# Substitutions in a nanobody designed against a Paramuribaculum intestinale protein

The target is the T9SS type A sorting domain-containing protein from Paramuribaculum intestinale.

Target sequence: MPDIMVGEGMLTLNAATGKSETFHIYGITGQLIKRLEIKAGDSAQLELQRGVYIVKCSHWARKIMVK

Starting nanobody, numbered sequentially along the chain: QVQLQESGGGLVQPGGSLRLSCAASGFTSSNALMSWVRQAPGEGREWVSDIFTRTGATFYADSVKGRFTIARDNVKNTLYLLMDSLKSDDTAVYYCARLDLDDDLDEHGLYHWGQGTQVTVSS

Here is the predicted structure of the unmutated complex.
Amino acid sequence: MPDIMVGEGMLTLNAATGKSETFHIYGITGQLIKRLEIKAGDSAQLELQRGVYIVKCSHWARKIMVK
Amino acid sequence: QVQLQESGGGLVQPGGSLRLSCAASGFTSSNALMSWVRQAPGEGREWVSDIFTRTGATFYADSVKGRFTIARDNVKNTLYLLMDSLKSDDTAVYYCARLDLDDDLDEHGLYHWGQGTQVTVSS
């Protein structure tokens, strides 16, 4: 299962083992902030300004708050 | 009770076209991220397309860009996927999904899924 961790000014994105994952980070009005392709079992960190974002992958989507 | 129901799948030859529909009911907000996601036999889920219902912003996976069009009829509260130039690699169950954007922040989200509709592209 792909996963994320929200920190201060930062979002960590984890691809599941065995499958590469594409993450979309949108602003609340639908602007594309970043599209990241992460190899199976790898992670990436994204620096983000304070705000509300939508994070989406192949399995789930959720709203998050970056403080 | 919220519900998403897909329809319009079927058997089609390569190069053919289909229009999928996703009827939404029971949702109280019109502000959503709606998605098409597909799953081929023996494979994981693959994102196909997104639309933001309030702004109309759309996004496509590279594998379908230029061939598929996501659209929404706000009067009928129905999401569409117009599929042209179909290939055997497009064979999959296609799911509609919806994230309500007006709900409270929740780490788990309320990404609702339909039951899927089968698309088979074969000669």

All structures, and the effect of every sequence change, are inferred from computational predictions rather than measured.

## 1. Positions 35 and 104

The first variant has threonine in place of both Ser35 (CDR1) and Asp104 (CDR3), which graze target Lys56 and Lys63, respectively. Computed binding goes down, and the starting design remains the baseline. Thr35 keeps its marginal contact, while Thr104 has no stable one. Losing a negative charge near target Lys63 may contribute.

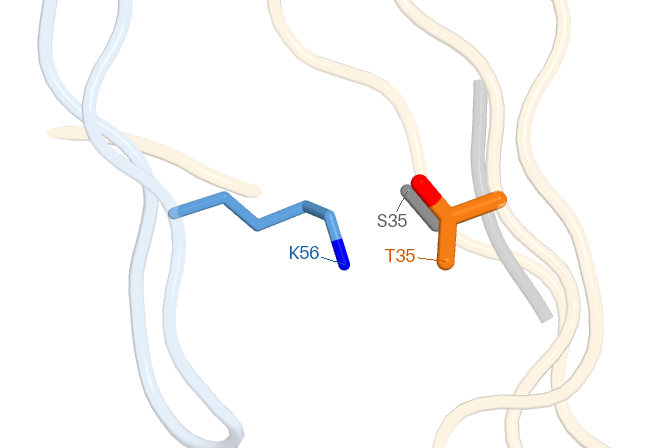
Threonine (new, orange) in place of Ser35 (old, gray), with target Lys56 (blue). Only one of the repeated predictions is pictured each time, with dashes for its possible hydrogen bonds; the text follows the consensus of the predictions, so the two can differ.

## 2. Positions 107 and 111

CDR3 receives arginine in place of Glu107, which brushes target Arg62, and aspartate in place of Tyr111, which lies against target Trp60 and Ala61. The pair is predicted to be advantageous and enters the baseline. Asp111 keeps both contacts and adds a hydrogen bond to the target's Ala61 backbone, a plausible source of the gain. Arg107 has no stable partner, and binder Asp50 loses its salt bridge to target Lys56.

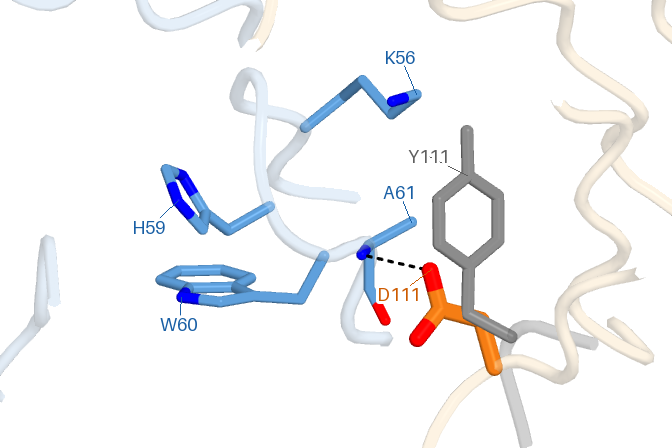
Aspartate in place of Tyr111, with target Lys56, His59, Trp60 and Ala61.

## 3. Positions 31 and 108

This variant carries aspartate in place of Asn31 (CDR1), which has no lasting target contact, and tyrosine in place of His108 (CDR3), which grazes target Lys63. Computed binding falls sharply, so neither is kept. Tyr108 settles against target Arg62, while binder Asp111 no longer rests on target Ala61 and binder Arg45 loses its backbone hydrogen bond to target Lys19. The larger ring may disturb how CDR3 sits.

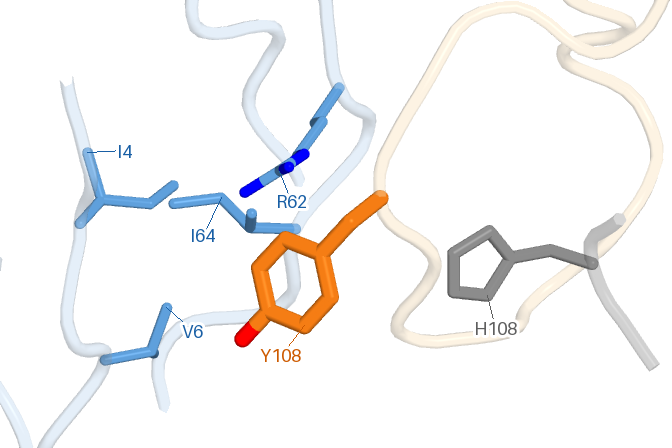
Tyrosine in place of His108, with the old binder overlaid on the new pose, near target Ile4, Val6, Arg62 and Ile64.

## 4. Positions 55 and 110

The substitutions are histidine in place of Thr55 (CDR2), which hydrogen-bonds to the backbone of target Thr29, and lysine in place of Leu110 (CDR3), which lacks a stable contact. Computed binding goes up, and both carry forward. His55 touches target Thr29 without the hydrogen bond, and Lys110 only brushes target Ala61. These contacts do not explain the gain.

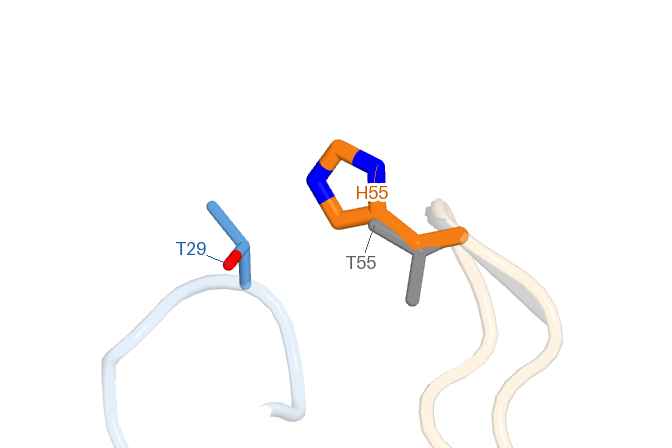
Histidine in place of Thr55, beside target Thr29.

## 5. Positions 31, 108 and 111

Here aspartate stands in place of Asn31, tyrosine in place of His108 and phenylalanine in place of Asp111. Of the three, only Asp111 consistently engages the target, at Trp60 and Ala61. The combination is predicted to be severely damaging and is dropped. Phe111 retains those neighbors but cannot hydrogen-bond through its side chain, and Tyr108 again meets target Arg62. Either change could contribute.

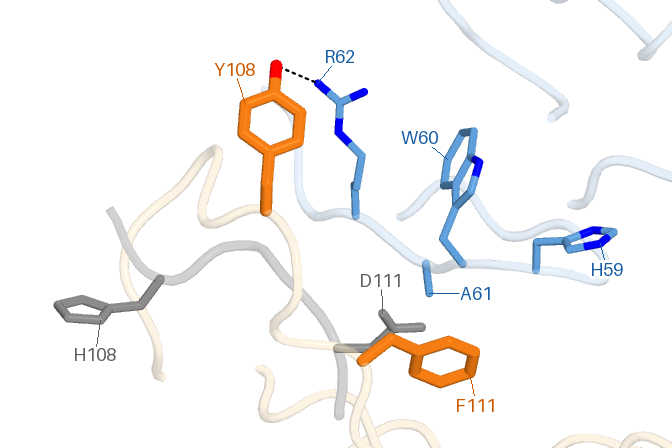
Phenylalanine in place of Asp111 and tyrosine in place of His108, with target His59, Trp60, Ala61 and Arg62.

## 6. Positions 35 and 103

Glutamate goes in place of Ser35, at the edge of target Lys56, and tyrosine in place of Asp103 (CDR3), whose backbone hydrogen-bonds to target Lys63. Computed binding drops steeply, and the baseline stands. The nanobody can no longer be placed reliably, so crowding by the larger side chains is only a conjecture.

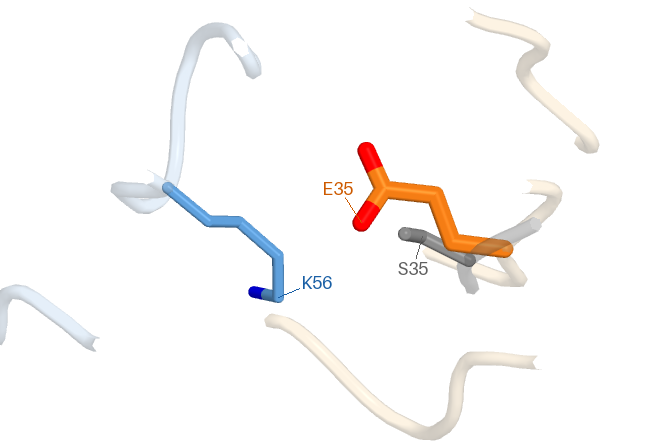
Glutamate in place of Ser35, with target Lys56.

## 7. Positions 108 and 111

This variant has tyrosine in place of the unengaged His108 and phenylalanine in place of Asp111, which contacts target Trp60 and Ala61. The pair is predicted to be highly damaging and is discarded. As in variant 5, Tyr108 leans on target Arg62 and the hydrogen bond to target Ala61 disappears. The large loss therefore does not require binder Asp31.

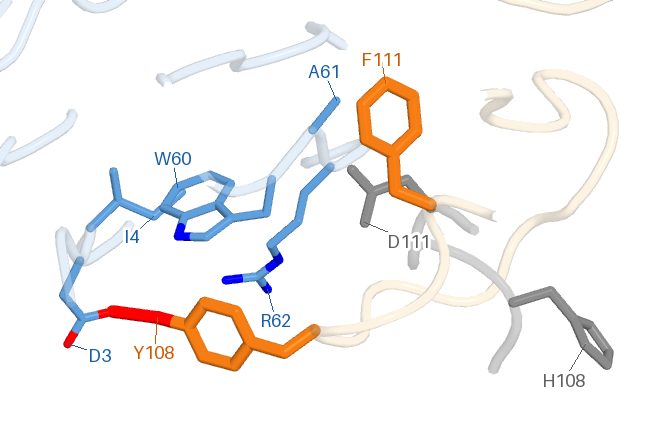
Phenylalanine in place of Asp111 and tyrosine in place of His108, with target Asp3, Ile4, Trp60, Ala61 and Arg62.

## 8. Positions 59 and 108

Leucine in place of Phe59 (CDR2), which rests on target Tyr26 and Leu32, accompanies tyrosine in place of the unengaged His108. Computed binding goes far down, and neither is retained. Leu59 reaches only target Tyr26, and Tyr108 skims target Arg62. Reduced hydrophobic contact may matter, although every variant containing Tyr108 so far fares badly.

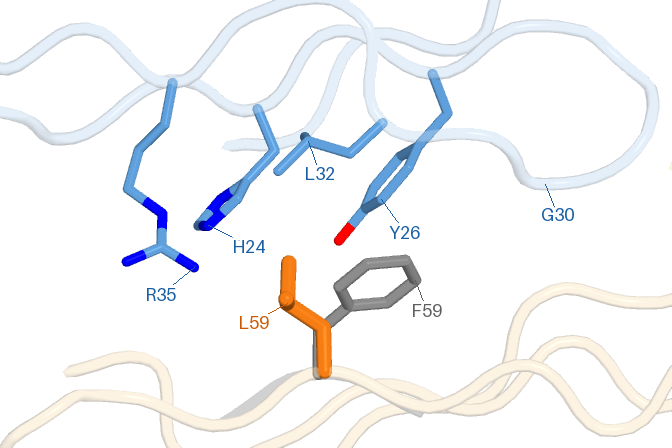
Leucine in place of Phe59, with target His24, Tyr26, Gly30, Leu32 and Arg35.

## 9. Positions 103 and 111

Serine appears in place of Asp103 and tyrosine in place of Asp111, residues that hydrogen-bond to target Lys63 and Ala61, respectively. The variant is predicted to be damaging, leaving the baseline unchanged. Ser103 preserves its bond, which uses the main chain. Tyr111 still touches target Trp60 and Ala61 but lacks the hydrogen bond, making it the likelier cause.

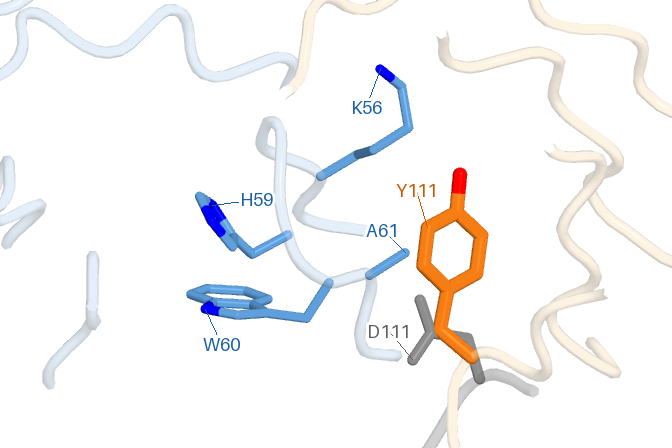
Tyrosine in place of Asp111, with target Lys56, His59, Trp60 and Ala61.

## 10. Positions 52, 105 and 109

The substitutions are isoleucine in place of Phe52 (CDR2) and, in CDR3, proline in place of Leu105 and arginine in place of Gly109. Phe52 covers target Tyr26, Gly30 and Ile54; Leu105 lies along target Lys63 to Met65; Gly109 skims target Ala61 to Lys63. Computed binding falls heavily, and all three are dropped. No reliable complex emerges. Altering two hydrophobic contacts while constraining the loop with proline may be responsible.

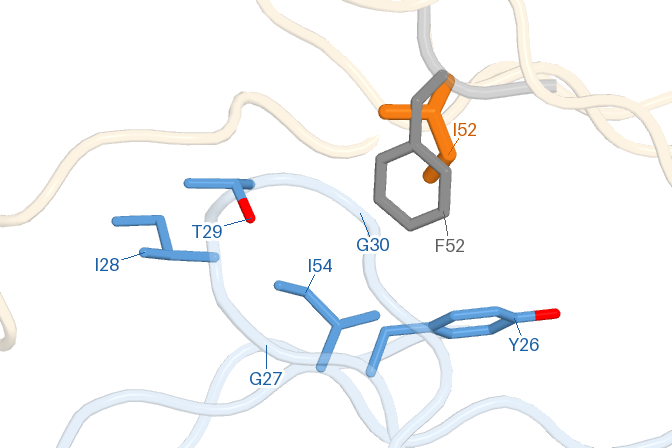
Isoleucine in place of Phe52, with target Tyr26 through Gly30 and Ile54.

## 11. Positions 55 and 111

Threonine returns in place of His55, which touches target Thr29, and glutamate goes in place of Asp111, which contacts target Trp60 and Ala61. Predicted to be advantageous, this variant becomes the baseline. Thr55 regains its hydrogen bond to the target backbone. Glu111 keeps the aspartate's contacts and adds a salt bridge to target Lys56, probably through its longer reach. That lysine also gains contacts with binder Leu33 and Ser35. Both substitutions may help.

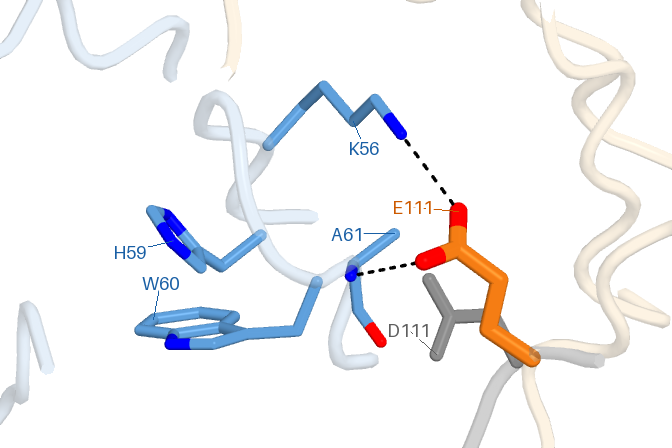
Glutamate in place of Asp111, with target Lys56, His59, Trp60 and Ala61.

## 12. Positions 50 and 59

CDR2 takes glutamate in place of Asp50, which hydrogen-bonds to target Tyr26, and lysine in place of Phe59, which lies against target Tyr26 and Leu32. Computed binding goes down sharply, and the baseline holds. The modelled arrangement is too uncertain to give contacts. Lysine plausibly suits this hydrophobic patch poorly, and the longer acid may misalign the hydrogen bond.

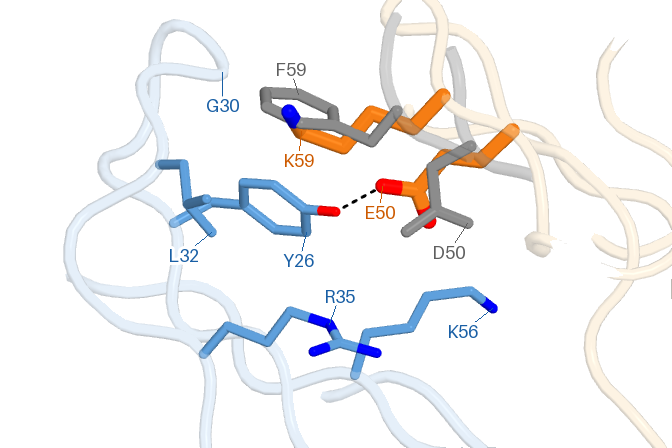
Lysine in place of Phe59 and glutamate in place of Asp50, with target Tyr26, Gly30, Leu32, Arg35 and Lys56.

## 13. Positions 55 and 107

This variant has histidine in place of Thr55, the hydrogen-bond partner of target Thr29, and glycine in place of Arg107, which brushes target Arg62 and Lys63. It is predicted to be strongly damaging and is set aside. His55 loses the hydrogen bond, and Gly107 has no stable contact. Because His55 accompanies a gain in variant 4, added loop flexibility may contribute, but the cause is unresolved.

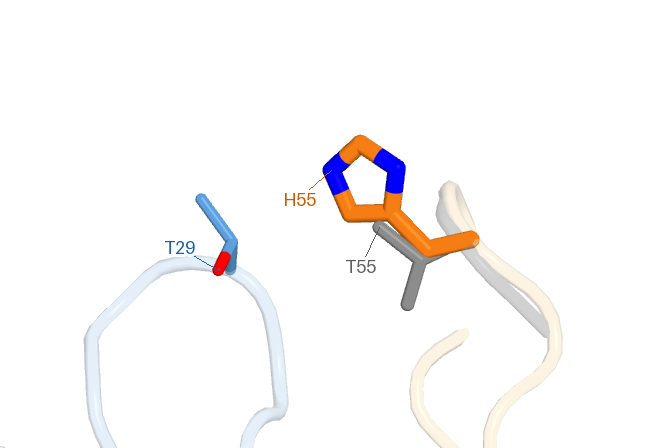
Histidine in place of Thr55, with target Thr29.

## 14. Positions 33 and 102

Phenylalanine goes in place of Leu33 (CDR1), which rests on target Lys56, and glycine in place of Asp102 (CDR3), which grazes target Lys63. A large fall in computed binding excludes the pair. Phe33 reaches target Tyr26, Ile54, Lys56 and Ala61, but the nanobody shifts and its Ser35 loses a hydrogen bond to target Lys56. The ring may gain contacts at the expense of overall fit.

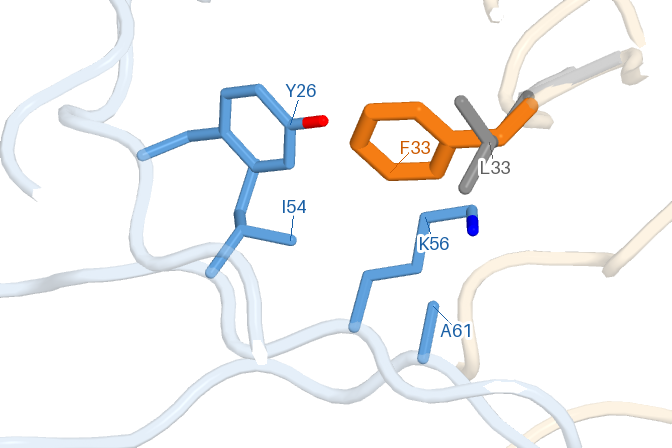
Phenylalanine in place of Leu33, with the old binder overlaid on the new pose, near target Tyr26, Ile54, Lys56 and Ala61.

## 15. Positions 59 and 107

Methionine stands in place of Phe59, which contacts target Tyr26 and Leu32, and lysine in place of Arg107, which skims target Arg62 and Lys63. The pair is predicted to be very damaging and is not kept. Met59 retains both neighbors, while Lys107 has no stable partner. Binder Leu33 and Asp50 fit less closely against target Lys56 and Tyr26, respectively. A flat ring at binder position 59 may support this region better than a flexible chain.

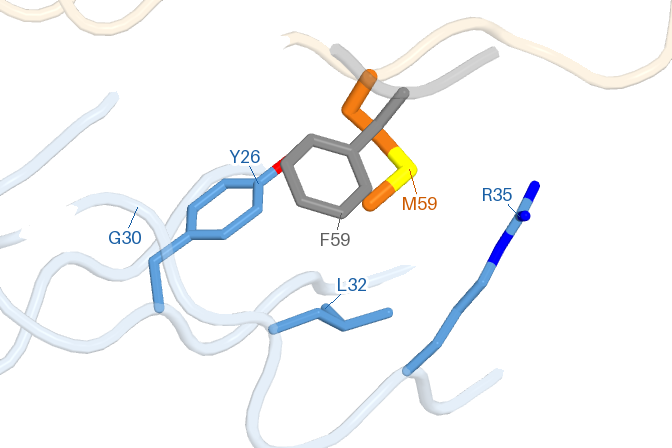
Methionine in place of Phe59, with target Tyr26, Gly30, Leu32 and Arg35.

## 16. Positions 101 and 111

CDR3 receives serine in place of Leu101, which contacts target Ile54 and Lys63, and isoleucine in place of Glu111, which engages target Lys56, Trp60 and Ala61. Computed binding drops greatly, and the baseline is unchanged. No dependable geometry is predicted. Serine offers little hydrophobic surface and isoleucine cannot form a salt bridge, so both could contribute.

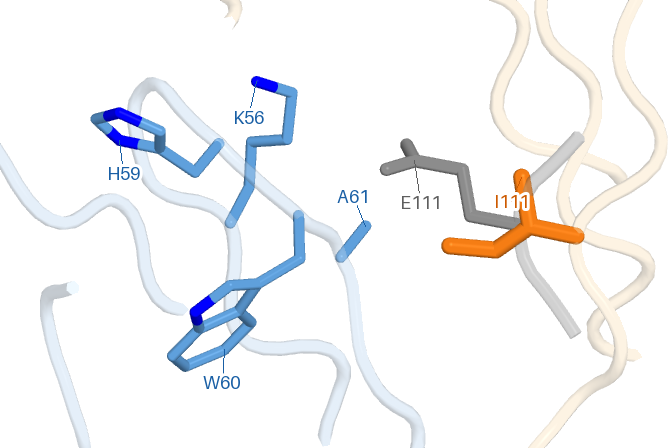
Isoleucine in place of Glu111, with target Lys56, His59, Trp60 and Ala61.

## 17. Positions 50 and 111

The variant carries isoleucine in place of Asp50, which hydrogen-bonds to target Tyr26, and methionine in place of Glu111, which bonds to target Lys56 and Ala61. It is predicted to be severely damaging and is discarded. Ile50 and Met111 touch target Tyr26 and Ala61, respectively, without polar bonds. The nanobody moves, bringing its framework Trp47 against target Cys57, Trp60 and Ala61. The two acids probably help fix its orientation.

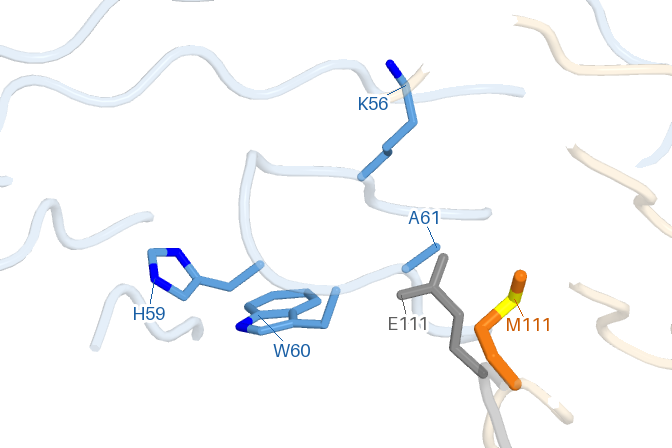
Methionine in place of Glu111, with target Lys56, His59, Trp60 and Ala61.

## 18. Positions 57 and 107

Serine goes in place of Ala57 (CDR2), which grazes target Gly30, and glutamate in place of Arg107, which brushes target Arg62 and Lys63. The pair is predicted to be tolerated, with essentially no change, and the baseline stays. Ser57 keeps the faint contact, and Glu107 has no stable one. This argues against a need for positive charge at binder position 107.

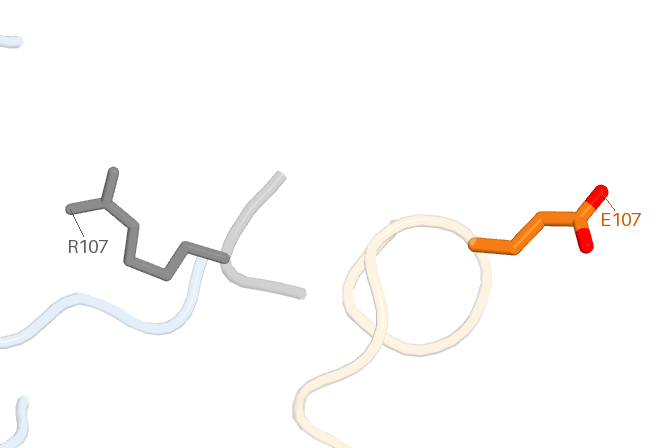
Glutamate in place of Arg107, with the old binder overlaid on the new pose and no target residue near enough to draw.

## 19. Positions 59, 103 and 106

This variant has tyrosine in place of Phe59 and glycine in place of both Asp103 and Asp106 (CDR3). Phe59 rests on target Tyr26 and Leu32, the Asp103 backbone bonds to target Lys63, and Asp106 has no stable contact. Computed binding goes up, and all three are kept. Tyr59 preserves the ring contacts and adds hydrogen bonds to the backbone of target Gly30 and Leu32. Gly103 retains its bond, and Gly106 forms a new main-chain bond with target Lys63. Binder Leu105 regains target Ile64, while binder Phe52 loses target Ile54. The added hydroxyl and a more pliable loop may both help.

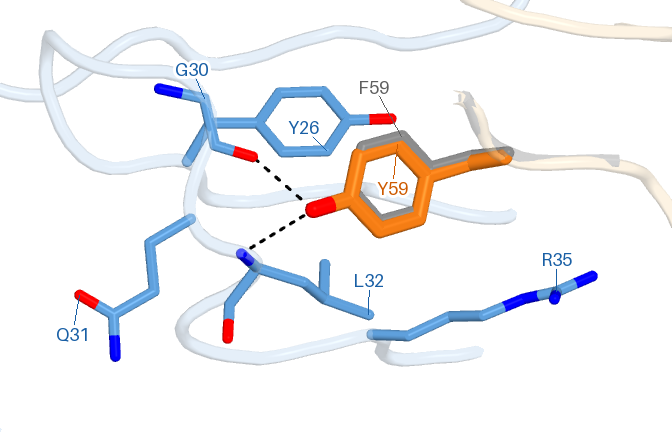
Tyrosine in place of Phe59, with target Tyr26, Gly30, Gln31, Leu32 and Arg35.

## Final design and target preferences

Variant 19 is the best design, with predicted binding far above the start. Its net substitutions are Tyr59, Gly103, Gly106, Arg107, Lys110 and Glu111.

Final sequence: QVQLQESGGGLVQPGGSLRLSCAASGFTSSNALMSWVRQAPGEGREWVSDIFTRTGATYYADSVKGRFTIARDNVKNTLYLLMDSLKSDDTAVYYCARLDLDGDLGRHGKEHWGQGTQVTVSS

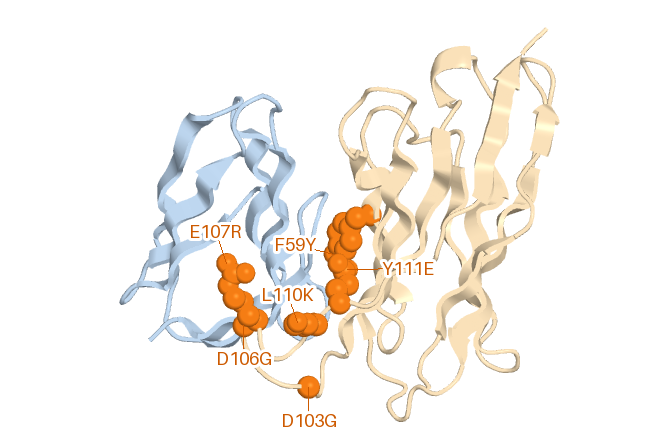
The final complex, with the target pale blue, the binder pale orange and side chains that differ from the start as orange spheres.

Because substitutions come in groups, individual preferences remain inferences. The predictions most consistently favor an acid at binder position 111, where glutamate reaches both target Lys56 and the Ala61 backbone. In CDR2, they favor an aromatic ring at position 59, particularly tyrosine, against target Tyr26 and Leu32. They also favor keeping the short acid Asp50 and aromatic Phe52 beside target Tyr26 and, less clearly, the Thr55 hydroxyl beside target Thr29.

In CDR3, Leu99, Leu101 and Leu105 supply hydrophobic contact with the target strands at Ile54 and Ala61 to Met65, while glycines at 103 and 106 accommodate backbone bonds to target Lys63. Binder Arg107 ends up pairing with target Asp3, although its charge appears dispensable earlier. Framework Arg45, Trp47, Tyr60, Asp62 and Trp113 also contact the target but remain untested.

The predictions disfavor variants with tyrosine at binder position 108, an uncharged residue at 111, a nonaromatic residue at 59, or larger side chains at 33 and 35, even when the new residue adds contacts.